# Reading a nanobody interface with a PadR-family protein

The target is the transcription regulator PadR N-terminal domain-containing protein from Candidatus Aminicenantes bacterium.

Target sequence: MRREMTYLSRIEEILLLAIWKLKENAYGIAIRRQVEKDTGISWLSEAIYAPLSRLKDKGYVTSIKAQRSTEKGGRPRIYYQLSPSGLGKLASLQKVNQSLWEGVPDLKKAAENG

Starting nanobody binder, numbered sequentially along the chain: QVQLQESGGGLVQAGESLRLSCAASGGISSNYAMGWFRQAPGKEREFVASIFWGYGSSYAMDFVKGRFTISRDNSKNTLYLQMNSLKPEDTAVYYCAAGKVVGELNDAEKYNYWGQGTQVTVSS

In silico complex, binder last:
């Protein structure tokens, strides 16, 4: 039996969470802003799009390319949503994270008292 | 085998509302998307809105955002499209579609099952 655990990088997990939080508003700039809010780190555009493309290739996100035939001449936005597989993967990681942190006390208090 | 049957189309005046329904027979997988496409005479089929069947996340295109609302009732295996503030530009045959969508949600080729369509005509 071949079992391959599909691992997400930390960046990929952060992106799935950002897309989930943004719901219908998950487009490039919004995702970048959400990631900055969540991590406190400023990201370049390339650092967003490459992992998003990989998540799409893995089937964890879907995209919608807006039609450009409207009266507005600006560039259409690409919106992202978690696929059912992406949501399932995120739920699986949430369970693993809970298990990993089980039994770990408030580390800030531990560091202050040590 | 999934079969899809649309209903609720008709002739209305601009500014009025219609509610389209799409009854699914057979099992719709929880990992499928269901959606609405439309096709006006002489034009290509156009994605309108979709919803992921299992967890209910939805998206509607900007040209209908705020006017159309997609929803579903899992217990009745029925997809809905509430269409408000209808315009003559909304005149089209509306198709219900379902499928496992990977990649681009607005790509008609990703949908495996299609209804026969229901005509919506909006007069000025």
């Amino acid at each position: 039996m071949r079992r391959e655990m599909t691992y997400l990088s930390r960046i990929e997990e952060i992106l799935l969470l950002a897309i989930w939080k943004l719901k219908e508003n998950a487009y490039g700039i919004a995702i970048r802003r959400q990631v900055e809010k969540d991590t406190g780190i400023s990201w370049l555009s390339e650092a967003i799009y490459a992992p998003l493309s990989r998540l799409k290739d893995k089937g964890y996100v879907t995209s919608i390319k807006a039609q450009r035939s409207t009266e507005k001449g600006g560039r259409p936005r690409i919106y992202y949503q978690l696929s059912p597989s992406g949501l399932g993967k995120l739920a699986s990681l949430q369970k693993v994270n809970q298990s990993l942190w089980e039994g770990v006390p408030d580390l800030k208090k531990a560091a202050e008292n040590g | 085998q999934v079969q899809l049957q649309e209903s609720g189309g008709g002739l209305v005046q601009a500014g009025e509302s219609l509610r389209l329904s799409c009854a699914a027979s057979g099992g719709i997988s929880s990992n499928y998307a269901m959606g609405w496409f439309r096709q006006a005479p002489g034009k290509e089929r156009e994605f309108v809105a979709s919803i992921f069947w299992g967890y209910g996340s939805s998206y509607a295109m900007d040209f209908v955002k705020g006017r159309f609302t997609i929803s579903r009732d899992n217990s009745k295996n029925t997809l809905y499209l509430q269409m408000n503030s209808l315009k003559p530009e909304d005149t089209a045959v509306y198709y219900c579609a379902a499928g496992k969508v990977v990649g681009e949600l607005n790509d008609a080729e990703k949908y495996n099952y299609w209804g026969q369509g229901t005509q919506v005509t909006v007069s000025s």

Every structure and outcome here is a computational prediction, with no experiment to confirm it.

## Along the target's strands

The binder's Y59 rests against target I64 and Y79. Would Y to R at position 59 weaken or strengthen predicted binding? Probably neither, so the starting design remains the running best. Arginine keeps both contacts and hydrogen-bonds to target Q81 and the backbones of E24 and Y80, but binder S58 loses its bond to Q81, perhaps offsetting the gain.

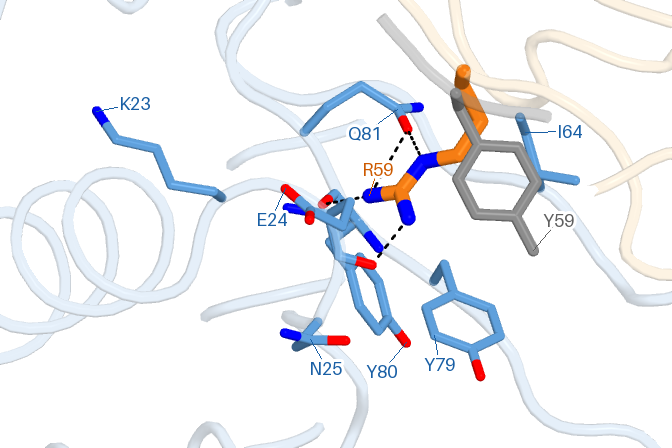
Y to R at position 59, with the old side chain gray, the new one orange, and target residues including I64, Y79 and Q81 blue. Here and below, any dashes link polar atoms that lie close in one sampled model; some don't hold up in repeat predictions, and the text doesn't count them.

The binder's G103 shares a backbone hydrogen bond with target S63. How would you rate G to K at position 103? Most likely harmful to predicted binding. The binder can no longer be placed reliably, suggesting that this spot needs glycine's small size or flexibility.

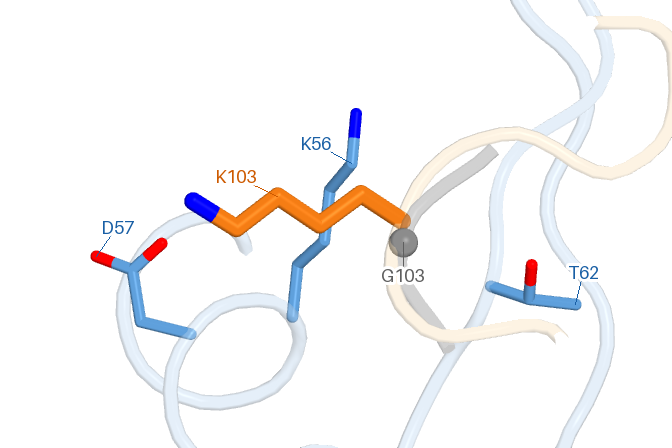
G to K at position 103, near target K56, D57 and T62.

Binder S58 bonds through its backbone to target Q81. What is the expected outcome of S to T at position 58? Probably unchanged binding, and the swap is left behind. The bond persists, plausibly because it does not involve the altered side chain.

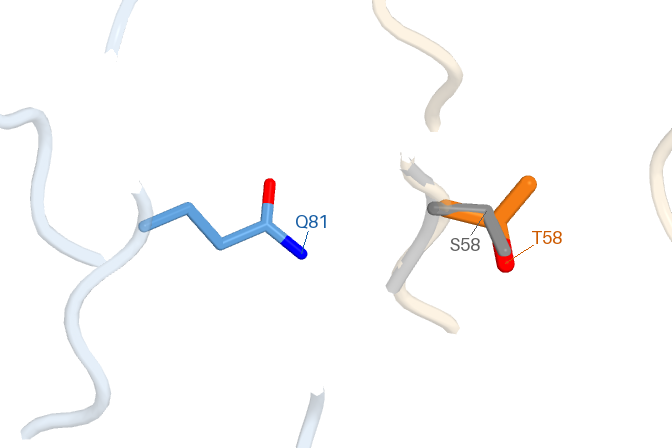
S to T at position 58, beside target Q81.

Binder Y59 and L105 both touch target I64, and L105 pairs with the backbone of target S63. Would Y to N at position 59 plus L to F at position 105 bind more weakly or more strongly? Far more weakly, the prediction says. No dependable arrangement emerges; lost packing at 59 or crowding at 105 could be responsible.

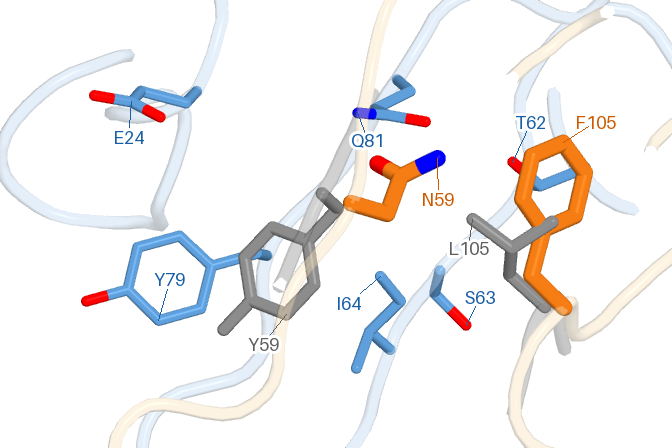
Y to N at position 59 and L to F at position 105, overlaid on the earlier pose near target I64 and Y79.

## Around target P84 and K65

Binder N31 touches target P84, while binder N106 meets target I64 and bonds to the K65 backbone. How would you judge N to P at position 31 with N to Q at position 106? Most likely very harmful to modelled binding. The complex becomes uncertain. Proline may distort its loop, or the longer glutamine may misplace the bond.

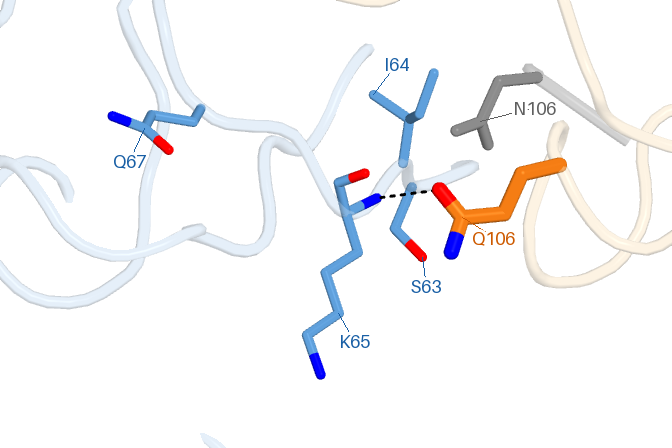
N to Q at position 106, near target I64 and K65.

Binder Y59 lies on target I64 and Y79, and binder G103 pairs with target S63. What should we expect from Y to R at position 59 with G to E at position 103? Probably diminished binding, with no trustworthy placement predicted. Since arginine alone is neutral, suspicion falls on replacing glycine.

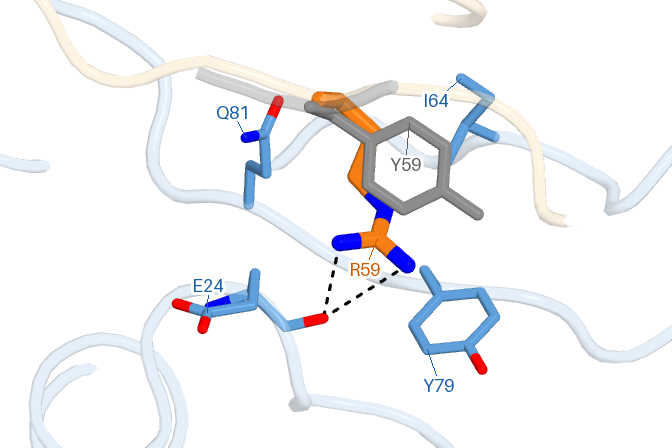
Y to R at position 59, among target E24, I64, Y79 and Q81.

Binder F52 leans on target P84, and binder S58 bonds to target Q81. Would F to M at position 52 with S to Y at position 58 loosen or tighten predicted binding? Loosen it greatly, most likely. The binder's location is unresolved; it may miss the aromatic ring at 52 or lack room for one at 58.

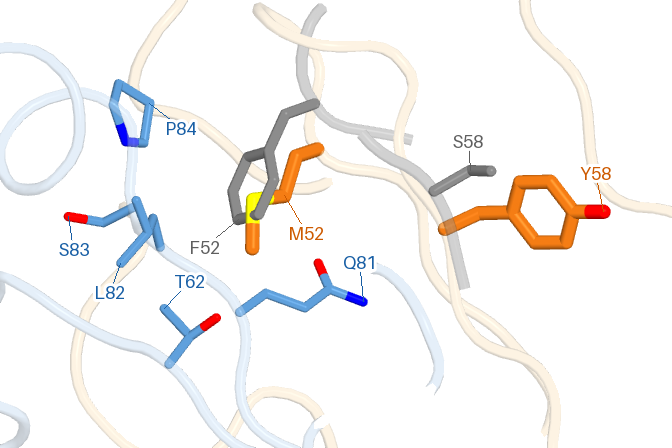
F to M at position 52 and S to Y at position 58, near target Q81 and P84.

Binder E104 forms salt bridges with target K56 and K65, and binder N106 bonds to the latter's backbone. How would you rate E to W at position 104 with N to S at position 106? Very damaging to predicted binding, in all likelihood. No clear complex forms in the model. Removing a negative charge beside two lysines is a plausible cause, though serine may contribute.

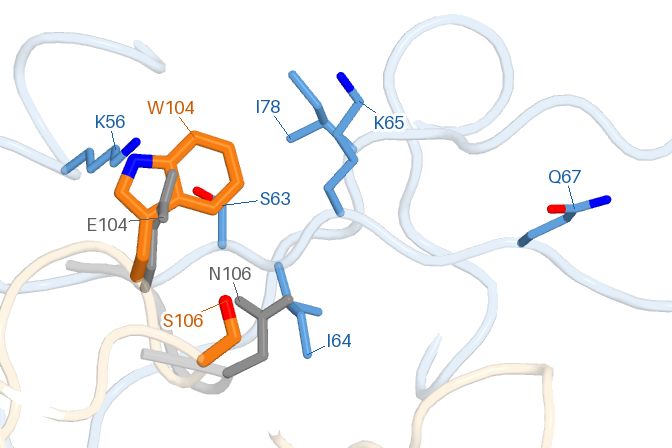
E to W at position 104 and N to S at position 106, near target K56, I64 and K65.

## Beside target T62 and Q81

Binder S58 and G103 use their backbones to bond to target Q81 and S63, respectively. What is the expected effect of S to A at position 58 with G to N at position 103? Probably weaker binding. The placement is doubtful, again consistent with a need for glycine, although this round cannot separate the swaps.

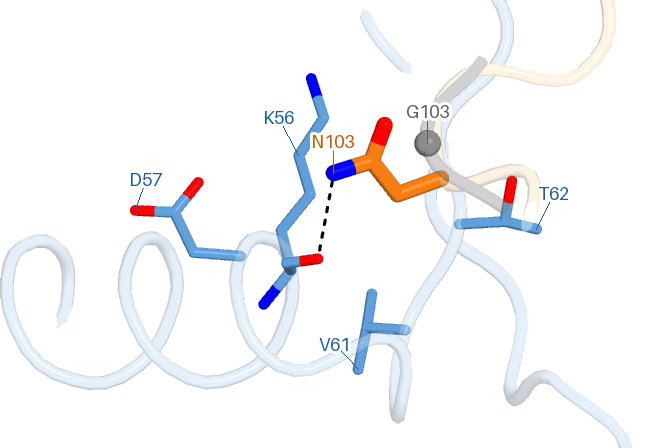
G to N at position 103, near target K56, V61 and T62.

Binder V101 only grazes target T62. Would V to G at position 101 weaken or strengthen binding? The prediction is far weaker, with no settled position on the target. So slight a contact does not explain this; valine may instead support the shape of its loop, CDR3.

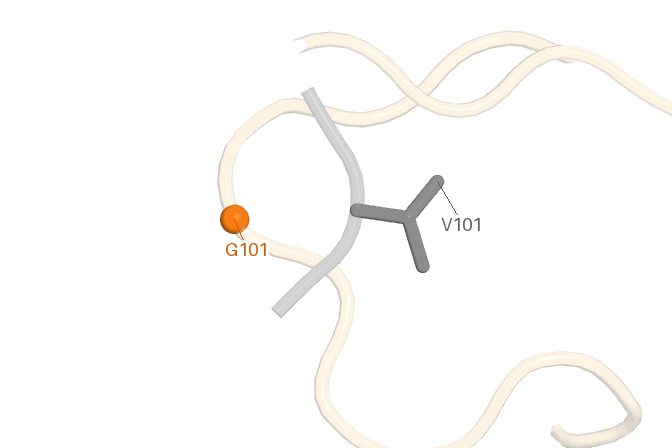
V to G at position 101, with no target residue close enough to draw.

Binder Y59 contacts target I64 and Y79, while binder L105 contacts target I64 and S63. How would you judge Y to L at position 59 with L to S at position 105? Most likely beneficial to predicted binding, and this becomes the running best. Leucine keeps tyrosine's partners and adds target Q81; serine retains the backbone pairing and hydrogen-bonds to target T62. Binder F47 now reaches target I64, and binder S57 bonds to Q81. Smaller side chains may let the surfaces settle together, but neither swap earns the credit alone.

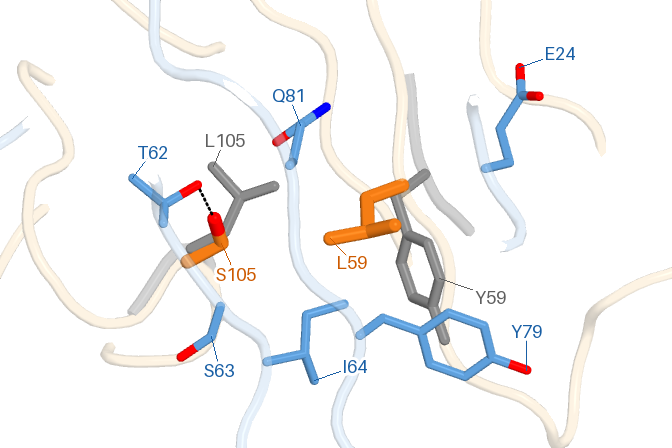
Y to L at position 59 and L to S at position 105, near target T62, I64 and Q81.

Binder F52 now covers target Q81, S83 and P84, and binder S57 hydrogen-bonds to Q81. What is the expected result of F to W at position 52 with S to A at position 57? Probably improved binding, and both swaps carry forward. Tryptophan adds contact with target T62 and hydrogen bonds to Q81 and the L82 backbone. Alanine nestles against Q81, while binder Y55 leaves target P84. The larger ring, with its hydrogen-bond donor, may more than replace serine's bonds.

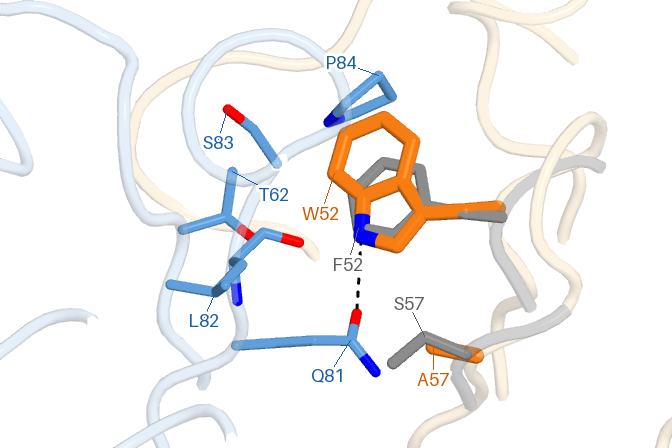
F to W at position 52 and S to A at position 57, near target T62, Q81, L82 and P84.

## Across the target's strands and adjoining helix

Binder S30 brushes target P84, and binder G103 pairs with target S63. Would S to F at position 30 with G to Y at position 103 lower or raise predicted affinity? Lower it sharply, most likely. No convincing fit appears. Every variant replacing G103 fares worse, though the bulky phenylalanine may add to the damage.

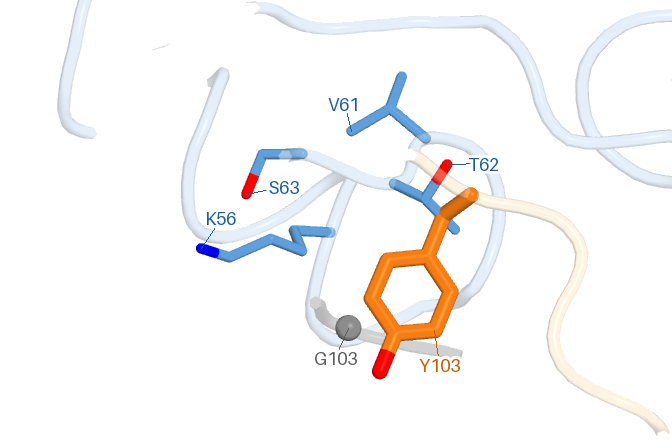
G to Y at position 103, overlaid on the earlier pose near target K56, T62 and S63.

Binder Y55 bonds to the target's L82 backbone and touches L87; binder L59 meets target I64 and Q81. How would you rate Y to F at position 55 with L to P at position 59? Most likely very harmful to computed binding. Phenylalanine touches target S83, P84 and L87 but lacks the bonding hydroxyl, and proline reaches only target E24. Binder W52, A57 and S58 each lose an interaction with target Q81, suggesting that the swaps disturb this whole loop, CDR2.

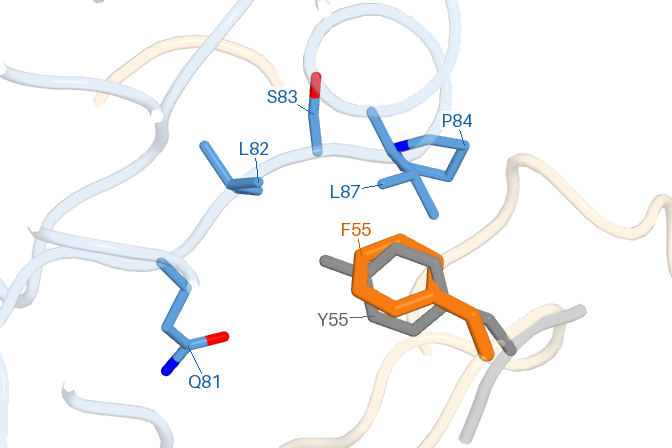
Y to F at position 55, near target L82, P84 and L87.

In the running best, binder N106 simply rests on target I64. What is the expected outcome of N to D at position 106? Probably stronger binding, and the swap is kept. Aspartate holds that contact and restores the bond to the target's K65 backbone. Binder L59 gains target E24, although binder E104 and S105 lose hydrogen bonds to target S63 and T62, respectively. A carboxylate is a good hydrogen-bond acceptor and may suit this lysine-bearing patch.

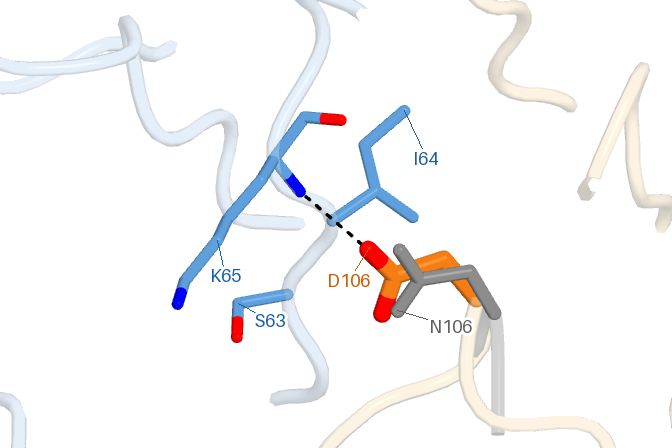
N to D at position 106, beside target S63, I64 and K65.

Binder A57 and L59 both touch target Q81, with L59 also meeting target E24, I64 and Y79. Would A to S at position 57 with L to Y at position 59 bind more weakly or more strongly? Far more weakly, by prediction. Serine bonds to Q81, but tyrosine keeps only I64 and Y79, and binder W52 loses its hold on Q81. Despite some contacts gained elsewhere, these original residues seem to fit poorly alongside tryptophan.

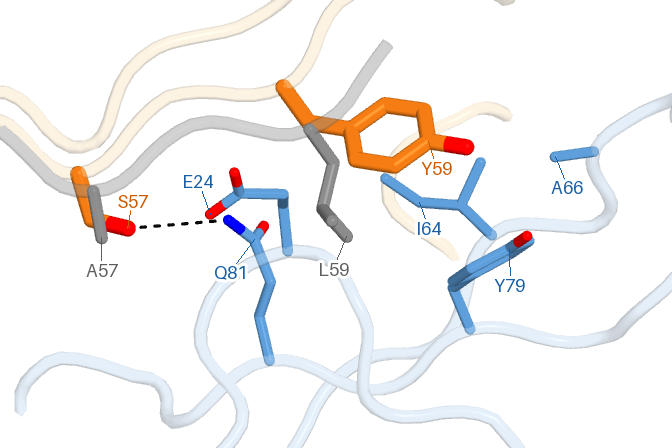
A to S at position 57 and L to Y at position 59, near target I64, Y79 and Q81.

Binder S105 pairs with the backbone of target S63. How would you judge S to Q at position 105? Most likely neutral for predicted binding, so serine stays. Glutamine keeps the pairing and bonds to target T62 and Q81, while binder L59 loses target Y79. The new bonds may only repay the cost of ordering a longer side chain.

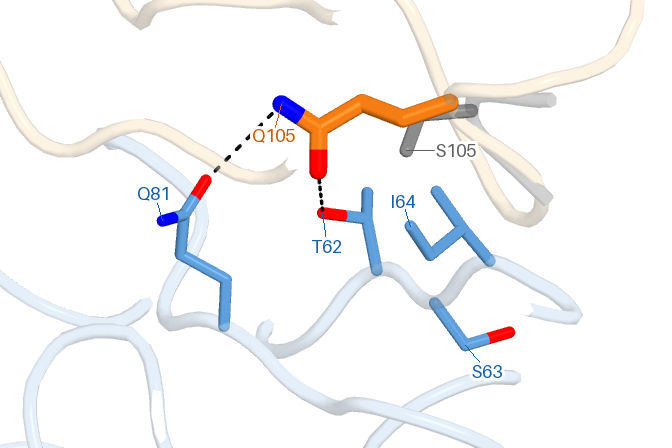
S to Q at position 105, near target T62, S63 and Q81.

## The whole interface

The overall best carries W52, A57, L59, S105 and D106, and is predicted to bind far better than the start, with a confidently modelled interface. Its framework also takes part: binder M61 lies along target A66 to R68, and binder E46 forms a salt bridge with R68.

Final sequence: QVQLQESGGGLVQAGESLRLSCAASGGISSNYAMGWFRQAPGKEREFVASIWWGYGASLAMDFVKGRFTISRDNSKNTLYLQMNSLKPEDTAVYYCAAGKVVGESDDAEKYNYWGQGTQVTVSS

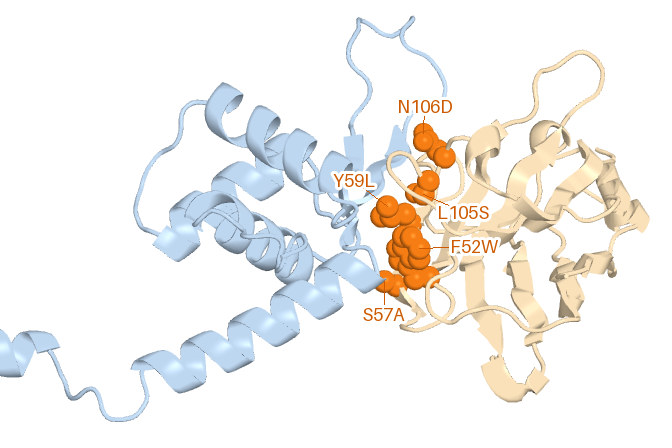
The final complex, with the target pale blue, the binder pale orange, and side chains that differ from the start as orange spheres.

The predictions favor a binder that fits closely around target Q81 and the neighboring helix. In CDR2, that means tryptophan at 52 together with small A57 and aliphatic L59, while retaining Y55 and its hydroxyl. In CDR3, they favor glycine at 103 and serine or glutamine at 105 for backbone pairing with target S63, acidic residues at 104 and 106 near the target's lysines, and valine at 101. They argue against replacing G103 or trimming V101 to glycine and, on the less certain evidence of paired swaps, against proline at 31 or 59 and bulky aromatics at 58, 104 or 105.